# Side-chain swaps in a nanobody against a Cupin 2 protein

The target is a bacterial Cupin 2 conserved barrel domain-containing protein.

Target sequence: MNKVFCLFIIFFSISCAKIEKDYILPEEVSPDVYKVLLENEDVKVLEVTFAPGQSDNMHDHGVMTFYAVKGGKLQATLTDGTVRENKAPDGFVGHRNTRTTHQMKNMSNDTVKVIIVEHKNIKPIKN

Starting nanobody, numbered sequentially along the chain: QVQLVESGGGLVQPGGSLRLSCVDSRSIISSYRNNWYRQAPGKERELVAALYSEGRTFYADSVKGRFTISRDNAKNTVYLQMRDLKPEDTAVYYCNLRDIRTGTYLPWGQGTQVTVSS

Modelled complex:
């Protein structure tokens, strides 16, 4: 796929506007859950802590790798209202190469703690 | 040196309206995420509203339906339209811009005082 195919006949709509999507950052909208441990031009490292029953606000992630320091049962709500539930044991490692948009809730009776590394220089693949 | 200037605060009765403005003379607002914050005496600064490049918004639960964030690129200005103001909205209001690429914020301005009293 070409990065840009632009026609300047009547008006120019730079399709480049779809190259970099703005994100609703979890640490901005849910600072009680997400703490930035490290951020530079390459990575953002988040410490994620959900108290029992705690929810965050709808937010976005880029390409990420994550590690469950303290696992549990998490519920994800997507923008279309779809609800999914996942269990992760302590030490679970995952990777997502697509853009993630969701709201999360800790369905466990214990704290859930996750380390997320967002890879700023890797473009999410299309879903 | 970037300097954000907030204005439009004042004293208003409950139920009143104010429109806050945030201006940056260097014309960089269109390249950044636009955020409004407030800080009441003795409390931490809290995010009130955010405007994202794809037109999505975030509002704190305490202001949803009453506040609207917007941007006028021609004037290099970000607005916070506040309606149905309540005493609990009394605070110093700050704007800031966040560089999406680096995650850094601009230096904080002096803010603009909003006082809602009966």
């Amino acid at each position: 796929m070409n990065k840009v195919f632009c026609l300047f006949i009547i008006f120019f709509s730079i399709s480049c506007a779809k190259i970099e999507k703005d994100y609703i950052l979890p640490e901005e909208v849910s600072p009680d859950v997400y703490k930035v441990l490290l951020e530079n031009e390459d990575v953002k490292v988040l410490e994620v802590t959900f108290a029992p029953g705690q929810s965050d606000n709808m937010h976005d992630h880029g390409v990420m790798t994550f590690y469950a320091v303290k696992g549990g049962k998490l519920q994800a709500t997507l923008t279309d209202g779809t609800v999914r539930e996942n269990k992760a044991p302590d030490g679970f490692v995952g990777h997502r190469n697509t853009r993630t948009t969701h709201q999360m809730k800790n369905m466990s009776n214990d704290t859930v703690k996750v380390i997320i590394v967002e890879h700023k220089n890797i473009k999410p693949i299309k879903n | 040196q970037v300097q954000l200037v907030e204005s439009g605060g004042g004293l208003v009765q409950p139920g009143g309206s104010l429109r806050l403005s945030c201006v940056d003379s260097r014309s960089i607002i269109s390249s950044y995420r636009n955020n409004w914050y407030r800080q009441a005496p003795g409390k931490e600064r809290e995010l009130v509203a955010a405007l994202y490049s794809e037109g999505r918004t975030f509002y704190a639960d305490s202001v949803k339906g009453r506040f609207t964030i917007s941007r006028d690129n021609a004037k290099n200005t970000v607005y916070l339209q506040m309606r149905d103001l309540k005493p609990e909205d009394t605070a110093v209001y700050y704007c800031n811009l966040r560089d999406i690429r680096t995650g850094t914020y601009l230096p904080w301005g002096q803010g603009t005082q909003v006082t809602v009293s009966s």

Every structure and binding outcome here is computed rather than measured.

## The CDR2 face

Step 1 evaluates E54D, and the result is a tighter predicted binder than the starting nanobody. The binder's Glu54, in CDR2, holds its negative charge close to that of target Asp22. Aspartate is a methylene shorter and only grazes that residue, which probably eases the repulsion. Binder Arg56 also gains a hydrogen bond to the Asp22 backbone, while binder Arg98 comes off target Leu25. This design becomes the reference, the best so far, on which further swaps are made.

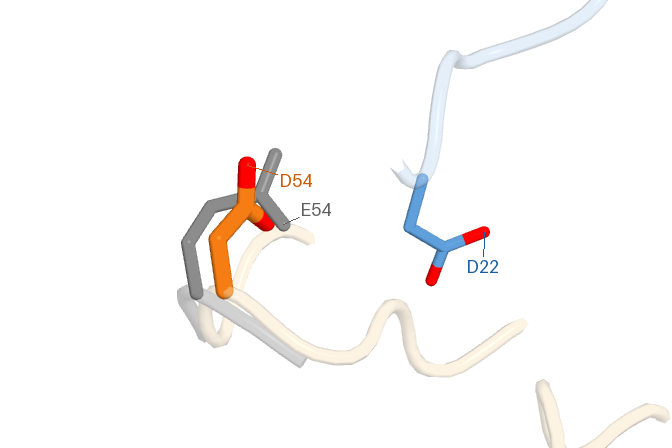
E54D beside target Asp22, with the old binder laid onto the new pose, the old side chain in gray, the new one in orange and the target residue in blue. The close-ups each come from a single predicted structure, whose polar contacts are dashed; the discussion ignores those that don't recur across predictions.

Step 2 is mutant R56M, and predicted binding is greatly diminished. Besides its backbone hydrogen bond, binder Arg56 lies against target Ile24 and forms a salt bridge with target Asp60. With methionine, the binder cannot be placed reliably. The arginine's polar contacts seem to be worth more than any relief from removing a positive charge near target Arg99.

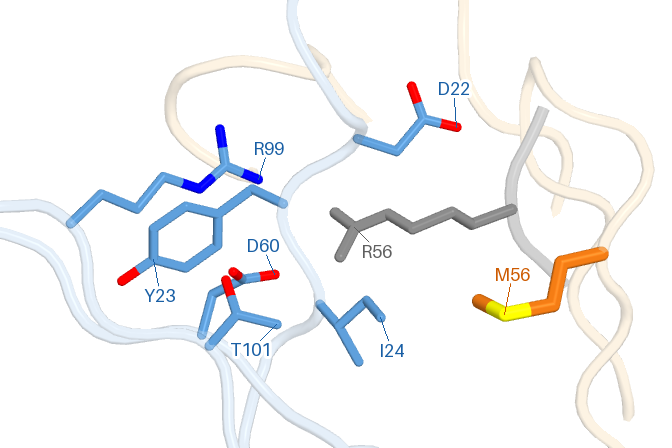
R56M with target Asp22, Tyr23, Ile24, Asp60, Arg99 and Thr101.

Once F58W is introduced in step 3, the nanobody is expected to bind far more loosely. Phe58 of CDR2 rests on target Val29 and Asn57, whereas tryptophan keeps only Val29, suggesting that the larger ring fits poorly. Gains elsewhere, including salt bridges from binder Arg98 to target Glu39 and binder Arg101 to target Glu41, do not compensate.

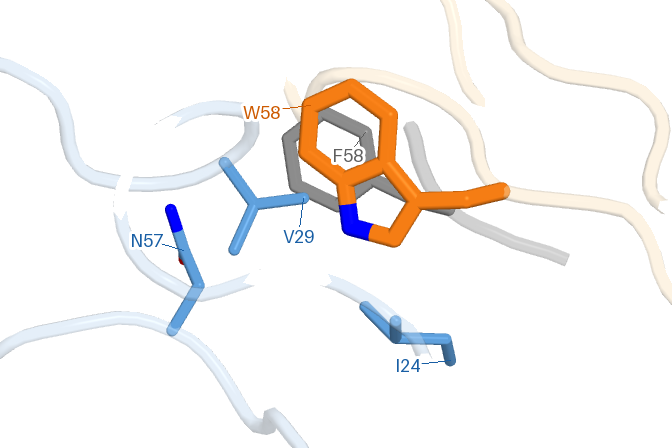
F58W with target Ile24, Val29 and Asn57.

The Y52K variant in step 4 is predicted to bind much worse. The binder's Tyr52 spreads its ring along target Asp22, Tyr23 and Ile24, and lysine yields no dependable bound arrangement. A positive charge might look attractive near an aspartate, but a flexible chain probably cannot replace that broad, flat surface.

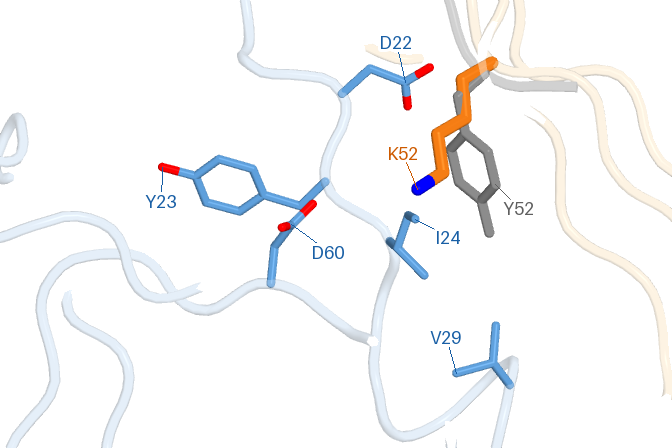
The Y52K variant laid onto the earlier design's pose, with target Asp22, Tyr23, Ile24, Val29 and Asp60.

Step 5 tests F58Y, which gives a looser modelled binder than the reference. Tyrosine adds only a hydroxyl, yet like tryptophan it keeps target Val29 and loses target Asn57. Binder Arg98 regains target Leu25, to no net benefit. Even a small extension of the ring appears to disturb its seating.

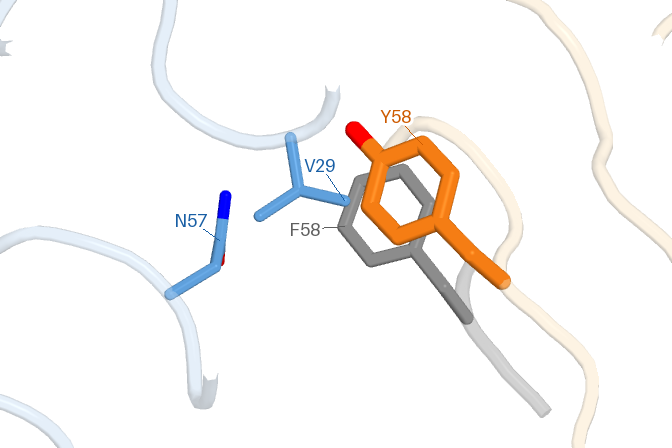
F58Y with target Val29 and Asn57.

## The loops around target Asp22, Glu28 and Val29

Step 6 is the double mutant R33S/T57I, and predicted binding is enhanced. Arg33 in CDR1 forms salt bridges with target Asp22 and Glu28, while serine merely brushes Asp22. Binder position 57 has no lasting target contact as either threonine or isoleucine.

The interesting changes are nearby. Binder Arg98 moves its salt bridge from target Glu28 to Asp22 and settles against Leu25, and Tyr37 in the binder's framework gains a hydrogen bond to Glu28. Removing the bulky arginine may let its neighbors pair more favorably with these acids, although neither swap is tested alone. Both are carried into the new reference.

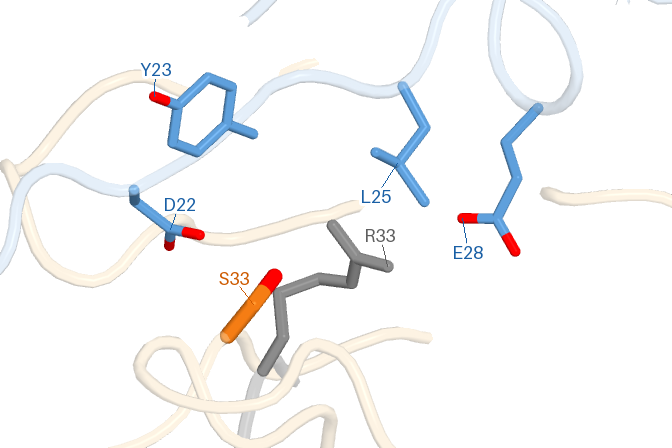
R33S with target Asp22, Tyr23, Leu25 and Glu28.

With D54S/F58L in place in step 7, the nanobody is computed to bind much more loosely. In the reference, binder Asp54 skims target Asp22 and binder Phe58 covers target Val29 and Asn57. The variant has no trustworthy pose, so this step alone cannot separate the effects of losing the acid and losing the ring.

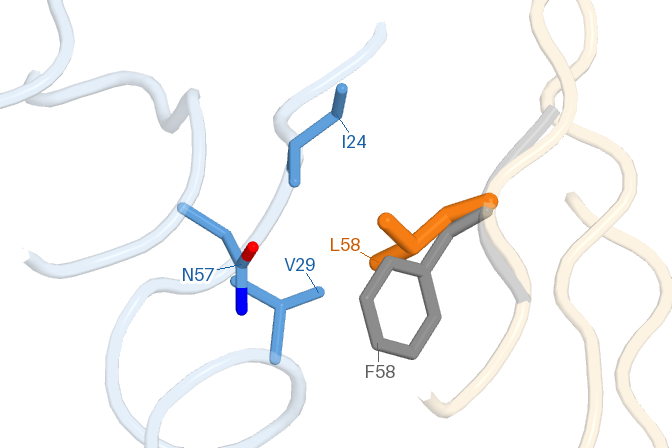
F58L, with the variant laid onto the earlier design's pose, beside target Ile24, Val29 and Asn57.

The R98K variant in step 8 is expected to bind far worse. Arg98 in CDR3 pairs with target Asp22, hydrogen-bonds to the backbone of target Tyr23 and leans on target Leu25. Lysine trades all of this for a salt bridge to target Glu28. Charge alone is apparently not enough: arginine's longer reach and flat guanidinium group can serve several partners at once.

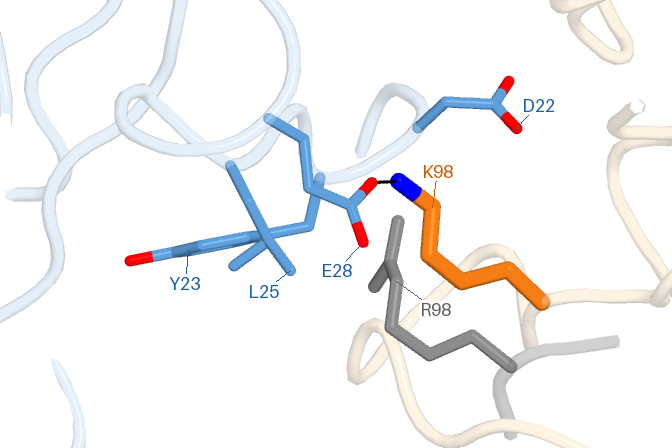
R98K with target Asp22, Tyr23, Leu25 and Glu28.

Step 9 examines Y105F, and the result is a looser predicted binder than the reference. Tyr105 in CDR3 donates a hydrogen bond to target Glu28. Phenylalanine lacks the hydroxyl and makes no persistent target contact, which points to that bond as the useful part of this residue.

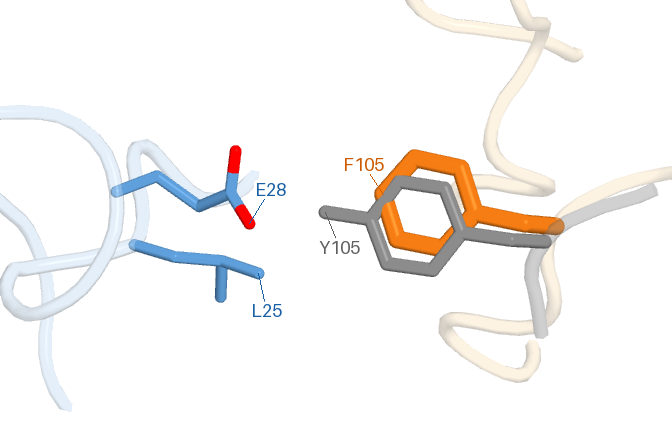
Y105F with target Leu25 and Glu28.

Step 10 is mutant S33V/F58Y, and computed binding is sharply diminished. Binder Val33, like serine, hardly reaches target Asp22, and binder Tyr58 again holds target Val29 without Asn57. The pose also shifts, and binder Ser53 loses its hydrogen bonding to Asp22. The drop is larger than for F58Y alone, so the branched valine may add to the cost, though the two steps use different references.

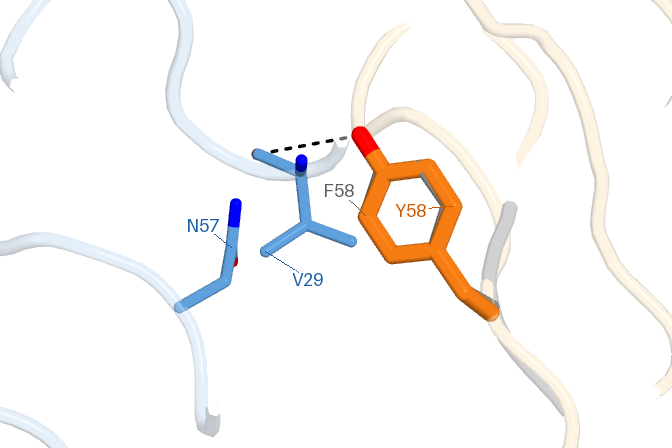
The F58Y swap beside target Val29 and Asn57.

Once N35F/Y52W is introduced in step 11, the nanobody is predicted to bind more loosely. Asn35 in CDR1 has no stable target contact, and phenylalanine there only just reaches target Glu28. Binder Trp52 keeps target Ile24 but exchanges Asp22 and Tyr23 for Val29. Meanwhile Glu28 loses its hydrogen bond from binder Tyr37 and gains a salt bridge with binder Arg98. The added bulk may upset the polar pairing, but either swap could be responsible.

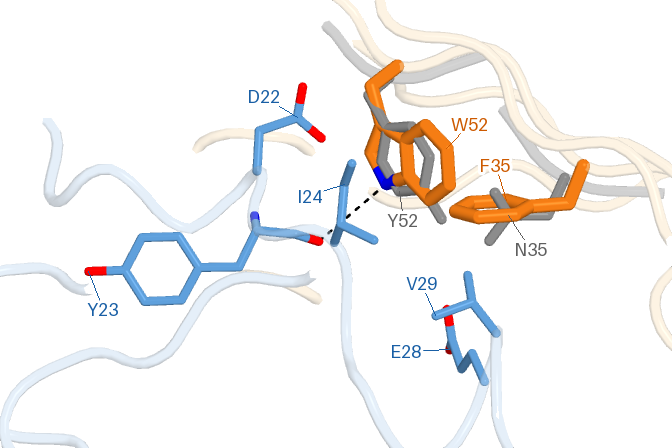
N35F/Y52W with target Asp22, Tyr23, Ile24, Glu28 and Val29.

The S33N variant in step 12 is modelled as binding worse. Binder Asn33 makes a hydrogen bond to target Asp22, which serine scarcely touches. However, binder Asp54 now presses against Asp22, bringing like charges together. That repulsion may outweigh the new bond, a reminder to check the neighbors whenever a contact is gained.

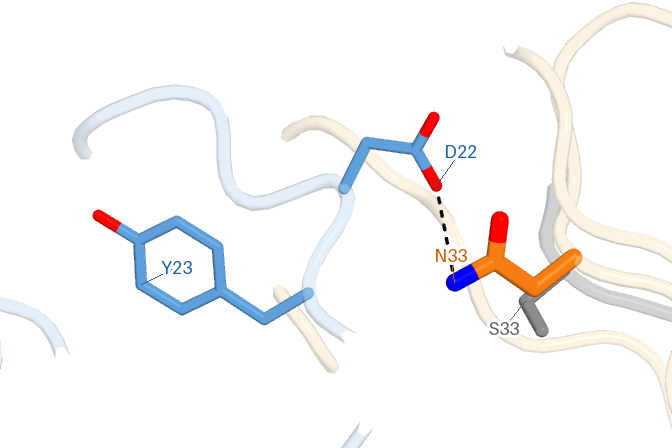
S33N with target Asp22 and Tyr23.

Step 13 evaluates S33G/Y105L, giving a far looser predicted binder than the reference. Binder Gly33 stays in marginal contact with target Asp22, and binder Leu105 cannot supply the tyrosine's hydrogen bond to target Glu28. Binder Arg98 moves its salt bridge from Asp22 back to Glu28. The missing hydroxyl fits the Y105F result, but the lost ring or glycine's flexibility could also contribute.

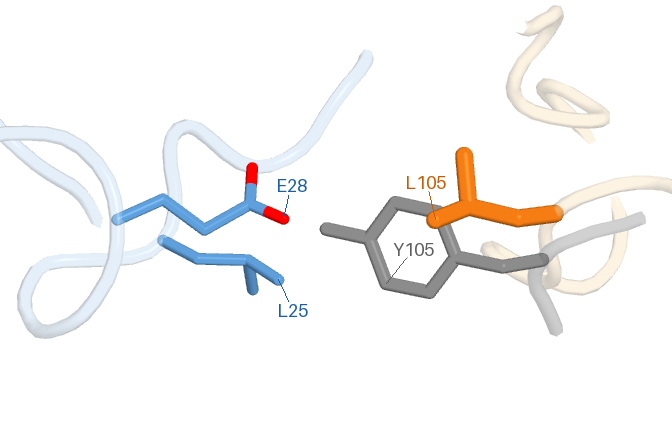
Y105L with target Leu25 and Glu28.

Step 14 is mutant F58L on its own, and expected binding is greatly diminished. Without the aromatic ring against target Val29 and Asn57, the binder finds no convincing placement. Leucine is hydrophobic but smaller and not flat, so shape seems to matter here. This swap could by itself account for the drop in step 7, leaving the effect of D54S unknown.

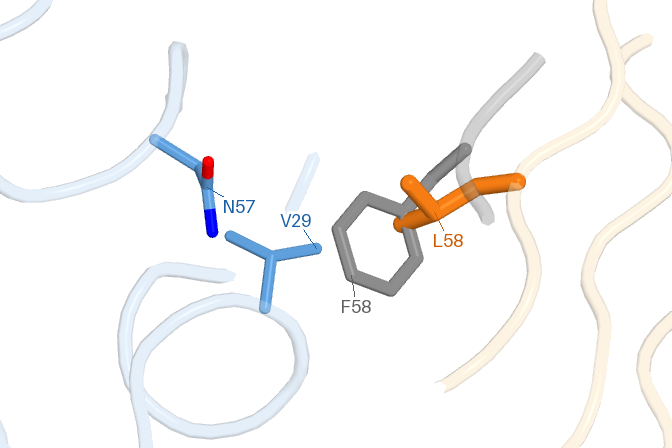
F58L with target Val29 and Asn57.

## CDR3 against target Asp22

With I100P in place in step 15, the nanobody is predicted to bind more tightly. Isoleucine and proline at this CDR3 position both sit against target Asp22, so the direct contact does not explain the gain. Elsewhere, binder Asp54 acquires a hydrogen bond to the Asp22 backbone. Proline restricts backbone motion and may hold the loop in a helpful shape. The swap joins the reference.

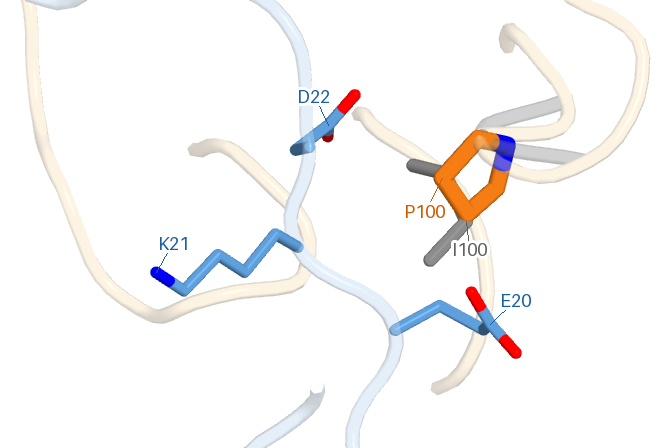
I100P with target Glu20, Lys21 and Asp22.

The R98H variant in step 16 is computed to bind far worse. Binder His98 makes only glancing contact with target Asp22 and Tyr23, giving up the salt bridge, the backbone hydrogen bond and the packing against target Leu25. Histidine is shorter and mostly uncharged at neutral pH. Taken with R98K, this suggests that the site needs arginine's geometry as well as its charge.

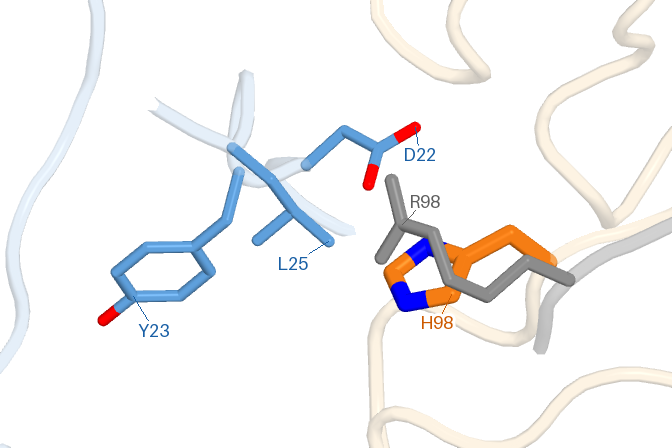
R98H with target Asp22, Tyr23 and Leu25.

## The whole interface

The best design overall is the step 15 reference, R33S/E54D/T57I/I100P. It is predicted to bind far better than the starting nanobody, and its interface is modelled with confidence.

Its sequence: QVQLVESGGGLVQPGGSLRLSCVDSRSIISSYSNNWYRQAPGKERELVAALYSDGRIFYADSVKGRFTISRDNAKNTVYLQMRDLKPEDTAVYYCNLRDPRTGTYLPWGQGTQVTVSS

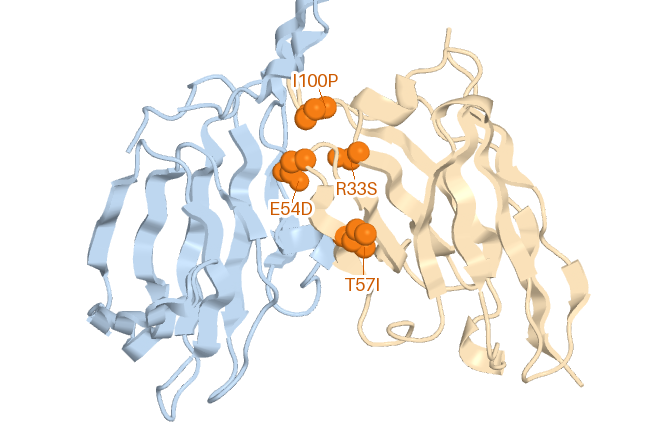
The whole final complex, with the target in pale blue, the binder in pale orange and the side chains that differ from the start as orange spheres.

The predictions favor a binder that surrounds target Asp22 with polar partners. Binder Arg98 supplies the salt bridge, while binder Ser53, Asp54 and Arg56 add hydrogen bonds, with Arg56 also reaching target Asp60. Target Glu28 appears best served by the hydroxyls of binder Tyr37 and Tyr105, with framework Leu47 alongside. For aromatic packing, the favored residues are binder Tyr52 against target Asp22 and Ile24, and binder Phe58 against target Val29 and Asn57.

Elsewhere on the binder, the predictions favor aspartate over glutamate at 54, proline at 100, and serine at 33 in the company of Ile57. They argue against replacing Arg56, Arg98 or Tyr52, removing the Tyr105 hydroxyl, or pushing negative charge toward target Asp22. Keep Phe58 too, since larger, smaller and more polar replacements all weaken predicted binding.